Tuning a nanobody against a DUF1330 protein

The target is a DUF1330 domain-containing protein from Alphaproteobacteria. Its site combines a helical face, where charged residues adjoin a patch of alanines, with strands bearing two arginines.

Target sequence: MPKGYWVAHIDVEDTERYKDYIAANAAPFAEYGARFLVRGGRKEVREGQMRSRTVVIEFKDFETAKACYDSVAYQDAKALRDPVSAGDMEIIEGYGG

Starting nanobody: QVQLVESGGGLVQPGGSLRLSCAASGFTVSKSIMTWVRQAPGKGPEWIAVISDRGLVFRTDSTKGRFTISRDNAKNTLYLQMTSLKPEDTALYYCAKFDFDGSPDDYRGPGTQVTVSS

A model of the two together, with the target as the first chain:
Amino acid sequence: MPKGYWVAHIDVEDTERYKDYIAANAAPFAEYGARFLVRGGRKEVREGQMRSRTVVIEFKDFETAKACYDSVAYQDAKALRDPVSAGDMEIIEGYGG
Amino acid sequence: QVQLVESGGGLVQPGGSLRLSCAASGFTVSKSIMTWVRQAPGKGPEWIAVISDRGLVFRTDSTKGRFTISRDNAKNTLYLQMTSLKPEDTALYYCAKFDFDGSPDDYRGPGTQVTVSS
């Protein structure tokens, strides 16, 4: 069964307020079995333009990754980050499943 | 060096109360996102509650109203006040520190055992 992934590129405009989102997302991430593979790690942009922070989160499968995003708990957390960040985020199925 | 040490667990009757403590060193609790997690025998970890550096609290629905996370900034200590305890609350309870960047699971304590026995 291929894994499901969140891949996000984010500019955090207010780091202190963004921490409220990080605290709030703990519940849905725990419920849906989210595992961080990349969490704002060091990066070098070689081609194109990328926002400053990259996050990659692994889930059991694509449907679980979608269910986490669509959950009431995650959408409540998202409301905390929306005014203090700008980002592009996709949910994508892993290779080799 | 970040260190977290939990205490205050023990054997308690159903309906009882306990306050767990998490003494922190190597970082400032009031500038960190802090959380409590429990793990019952044969189960995966269950997130309980989190307090943000700004003092906002979020908690799992299953413990809402019975467990309260708090902190004492002068003592650099995190607390979990548990009331109306039930046998299903029996677990190893540990605290953890989340970093903004990096792995949140790298900073947890060894835990304190809570046993609720009828």

Numbering runs sequentially along each chain, without an antibody scheme. Initially, the binder's CDR1 and CDR2 loops and framework residue W47 cover the helical face, while CDR3 reaches target R39 and R53. Every structure and outcome here comes from computation, and none has been confirmed by experiment. Each trial modifies the running best, beginning with the starting nanobody.

Trial 1. Binder F58 rests on target A23 and A24, and binder F100 sits among target V12, T15, Y18, I22 and R53. What do F58I and F100W do together? Result: Predicted binding is about the same, so neither is kept. I58 loses target A23, W100 trades target V12 for K19, and binder W47 loses target A30. Both positions seem to tolerate some hydrophobic variation.

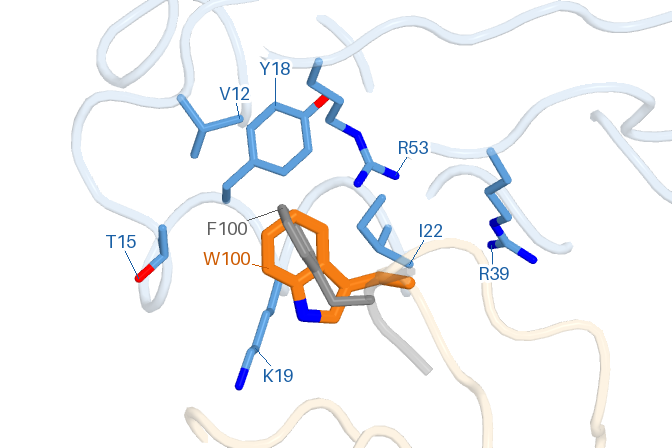
F100W, with the old side chain gray, the new one orange, and target residues including Y18, K19 and I22 blue. Each close-up shows one of several predicted models, with close polar atoms joined by dashes; only those that persist from model to model count as bonds in the text.

Trial 2. Binder D53 forms a salt bridge with target K19 but lies near the like-charged E16 and D20. What if D53W accompanies F100N, which replaces the ring against target Y18 and I22? Result: The pair is predicted to impair binding. No reliable binding arrangement emerges. Added bulk at 53 or lost hydrophobic packing at 100 could be responsible.

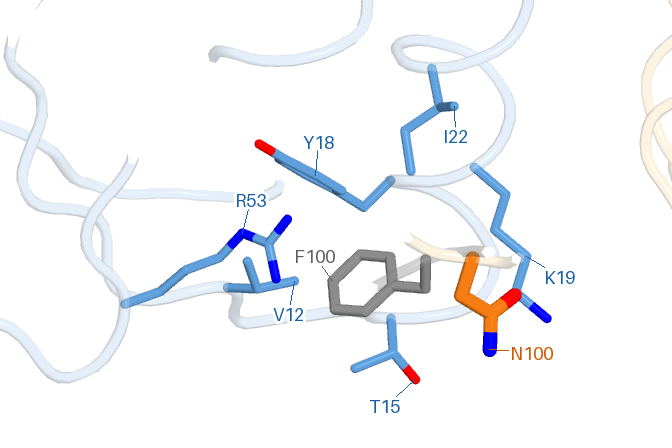
F100N among target V12, T15, Y18, K19, I22 and R53.

Trial 3. With binder D53 near both acidic target E16 and D20 and basic K19, how does the charge reversal D53R fare? Result: It is predicted to impair binding. The nanobody's placement becomes uncertain. Arginine may be too long here, or be repelled by target K19.

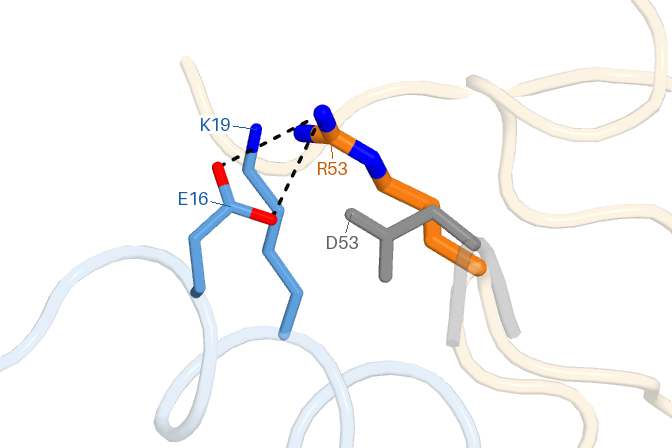
D53R beside target E16 and K19.

Trial 4. What does D53W do alone, exchanging the salt bridge to target K19 for a large, neutral ring? Result: This substitution is predicted to impair binding, leaving no dependable contacts to inspect. Trial 2 therefore cannot be blamed specifically on F100N. Together with D53R, this suggests that position 53 disfavors bulk.

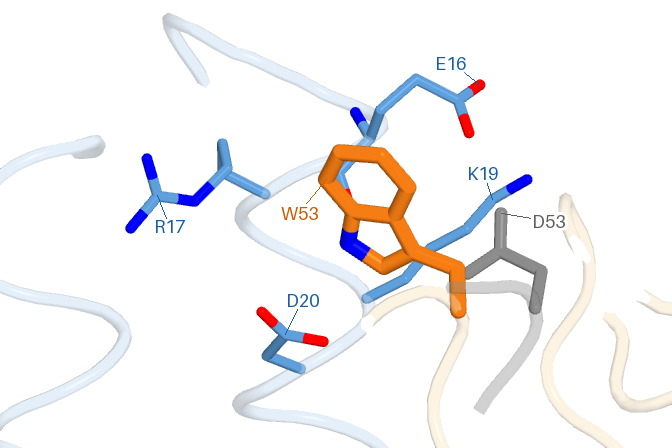
D53W near target E16, R17, K19 and D20.

Trial 5. Binder L56 in CDR2 leans on target D20, while F98 in CDR3 has no consistent target partner. What follows from L56T with F98W? Result: Together they are predicted to impair binding. The modelled complex is ambiguous. Threonine may provide too little packing, or tryptophan may crowd CDR3.

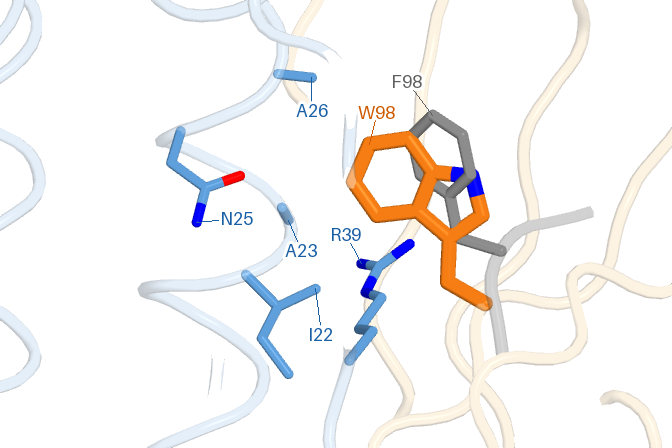
F98W with target I22, A23, N25, A26 and R39.

Trial 6. Binder P104 in CDR3 grazes target R39. What happens when P104L joins L56V, which shortens the side chain against target D20? Result: The combination is predicted to impair binding. With no trustworthy placement, contacts cannot show which substitution is responsible.

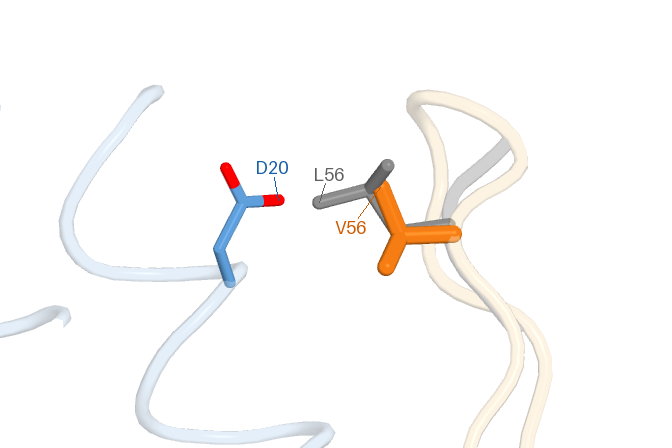
L56V next to target D20.

Trial 7. Binder I33 in CDR1 lies against target K19 and I22. How does I33S fare alongside L56R, which puts a positive charge where leucine meets target D20? Result: These substitutions are predicted to impair binding. The docking is too uncertain to establish a new salt bridge. Serine may give up useful hydrophobic contact, or arginine may fit poorly.

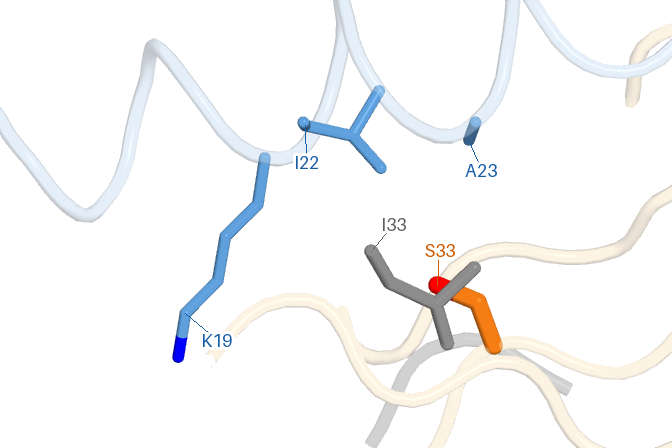
I33S facing target K19, I22 and A23.

Trial 8. Binder V50 in CDR2 touches target A23. What comes of enlarging it with V50W? Result: The larger residue is predicted to impair binding, and the nanobody finds no clear position. Small alanines let a helix approach closely, so there is probably little room for tryptophan.

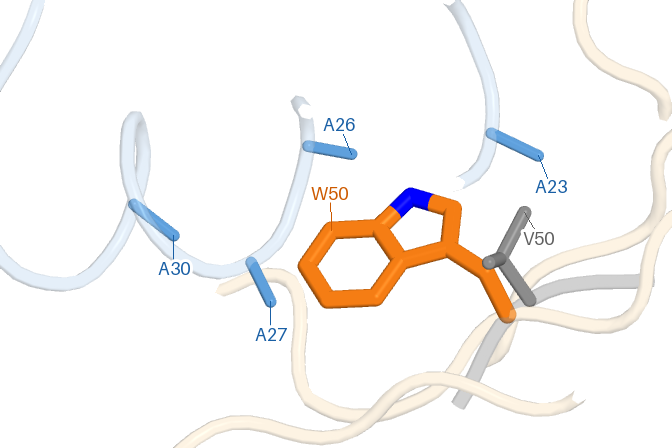
V50W opposite target A23, A26, A27 and A30.

Trial 9. Binder R54 makes a salt bridge with target D20, close to the positive R17. What if R54N is combined with V50W, opposite target A23? Result: This pair is also predicted to impair binding, with no well-defined complex. V50W is unfavorable alone, so the asparagine's effect remains unknown.

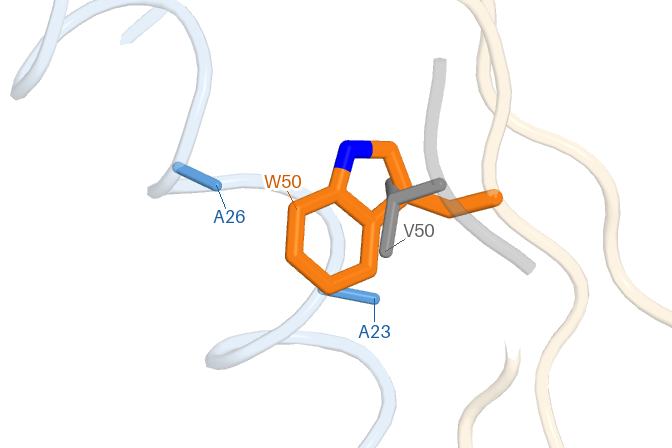
V50W beside target A23 and A26.

Trial 10. What about the modest enlargement V50I, against target A23, together with L56Y, against target D20? Result: The two are predicted to impair binding. Their new contacts cannot be assigned reliably. Both add volume, so either might crowd the helical face.

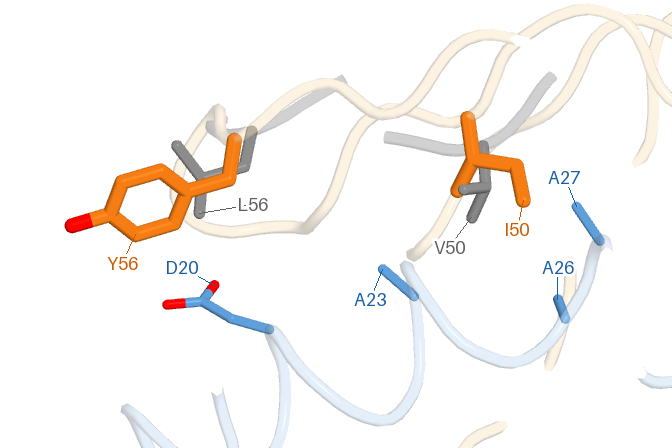
V50I and L56Y with target D20, A23, A26 and A27.

Trial 11. Binder I33 meets target K19 and I22, and binder F58 covers target A23 and A24. How do the smaller I33V and F58I perform? Result: Trimming both is predicted to impair binding, and the binder's orientation is unresolved. F58I is tolerated in trial 1, which casts suspicion on I33V, though neither is tested alone.

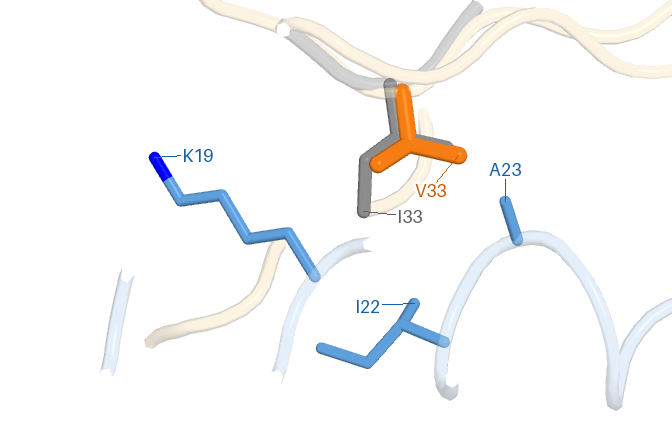
I33V near target K19, I22 and A23.

Trial 12. Binder R54 has an opposite charge nearby in target D20 and a like charge in target R17. What does reversing these relationships with R54D do? Result: The reversal is predicted to impair binding. No convincing complex appears. The salt bridge to D20 probably matters more than any repulsion from R17.

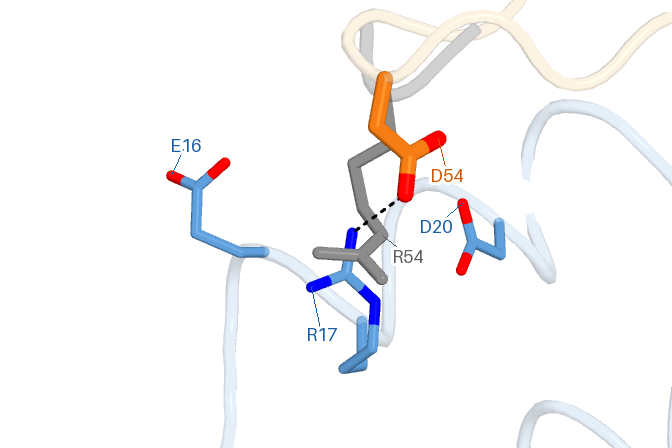
R54D among target E16, R17 and D20.

Trial 13. Binder F98 makes no lasting contact with the target. What is the effect of F98I? Result: It is predicted to improve binding greatly, and it enters the running best. I98 brushes target I22 and R39, while binder F100 gains a backbone hydrogen bond to R39. These modest contacts hardly explain so large a gain; the smaller side chain may let CDR3 settle better against the target.

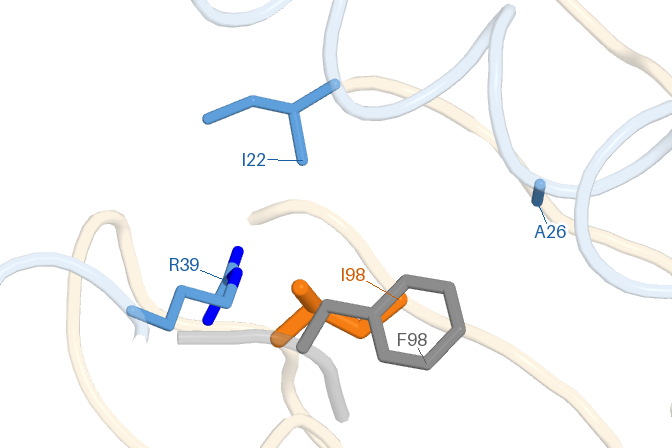
F98I with target I22, A26 and R39.

Trial 14. In the running best, binder D53 still touches target K19 near E16 and D20, but without its salt bridge. Binder S32 in CDR1 has no regular target contact. What do S32D and D53P bring? Result: They are predicted to improve binding, and both are carried forward. P53 rests against target K19, which D32 just reaches. Binder S52 packs against target D20 and regains a hydrogen bond to it, and binder R54 now touches target R17, although binder G102 loses its backbone hydrogen bond to target R39. Moving negative charge away from the target's acids plausibly helps, but neither substitution is isolated.

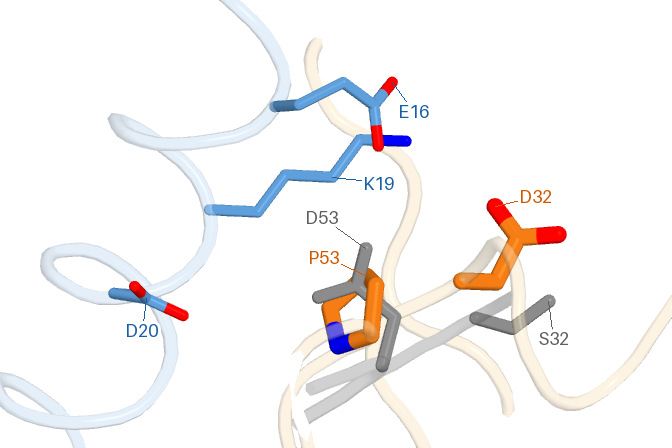
D53P and S32D near target E16, K19 and D20.

Trial 15. Binder S52 now hydrogen-bonds to target D20, while binder P104 has no steady partner. How do S52L and P104Y fare? Result: They are predicted to impair binding severely, leaving the docking undetermined. Leucine's side chain cannot replace serine's hydrogen bond, a plausible cause, though the bulky tyrosine may contribute.

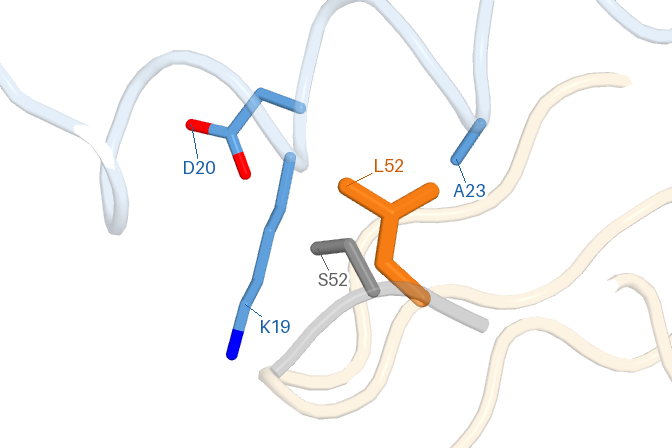
S52L beside target K19, D20 and A23.

Trial 16. Binder F100 nestles among target V12, T15, Y18, I22 and R53, and binder D101 forms a salt bridge with that arginine. What happens with F100R and D101P? Result: The change is predicted to impair binding sharply. Neither new residue keeps a stable contact with the target. Losing hydrophobic packing and charge pairing together probably unseats CDR3.

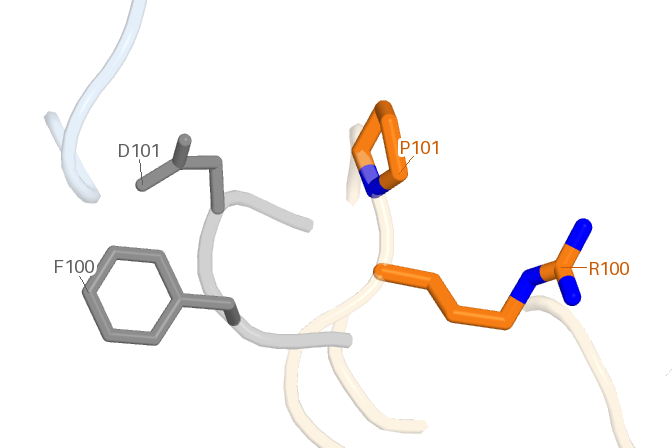
F100R and D101P, with the old binder laid onto the new pose and no target residue close enough to draw.

Trial 17. What if F100I replaces that same ring beside target Y18 and I22, while P104L replaces a proline with no firm target contact? Result: The pair is predicted to improve binding and joins the running best. I100 contacts target T15, Y18 and K19, with backbone hydrogen bonds to R39 and R53. L104 lies against target F36 and R39, and binder G102 recovers its backbone bond to R39. The added packing and backbone bonding may explain the gain, though the credit cannot be divided. In hindsight, trial 6 may reflect L56V or the earlier CDR3 sequence.

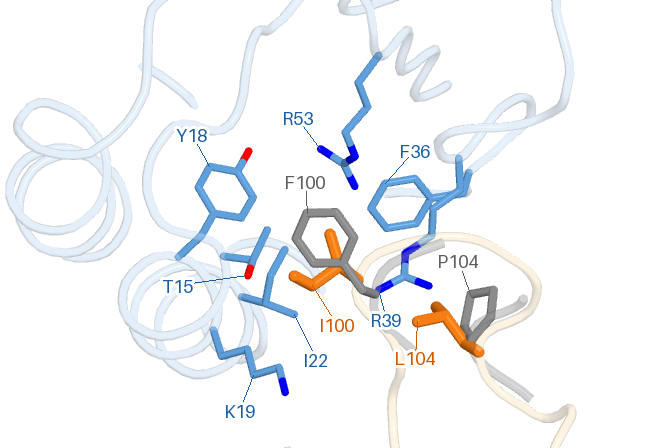
F100I and P104L with target T15, Y18, K19, I22, F36, R39 and R53.

The overall best design carries S32D, D53P, F98I, F100I and P104L. It is predicted to bind far better than the starting nanobody, and its interface is modelled with confidence.

Final nanobody: QVQLVESGGGLVQPGGSLRLSCAASGFTVSKDIMTWVRQAPGKGPEWIAVISPRGLVFRTDSTKGRFTISRDNAKNTLYLQMTSLKPEDTALYYCAKIDIDGSLDDYRGPGTQVTVSS

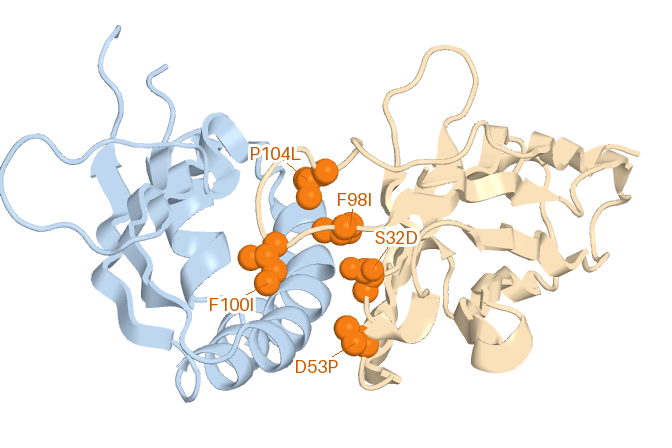
The final complex, with the target pale blue, the binder pale orange and side chains that differ from the start as orange spheres.

Along the target's helical face, the predictions favor retaining the binder's hydrophobic I33, W47, V50 and F58 over the stretch from target K19 to A27. Target D20 is best served by a small hydrogen-bond donor at binder position 52, arginine at 54 and leucine at 56. Beside target K19, they favor a compact, uncharged proline at binder position 53, together with aspartate at 32.

In CDR3, the predictions favor branched hydrophobic side chains at 98, 100 and 104, with the clearest evidence for I98. Acidic D101 pairs with target R53, and the loop's backbone hydrogen-bonds to target R39. The changes to avoid in the binder are bulky residues at 50 or 53 and a negative charge at 54. On the weaker evidence of paired substitutions, the predictions also disfavor shrinking I33, replacing S52, L56 or D101, and putting a polar or charged residue at 100.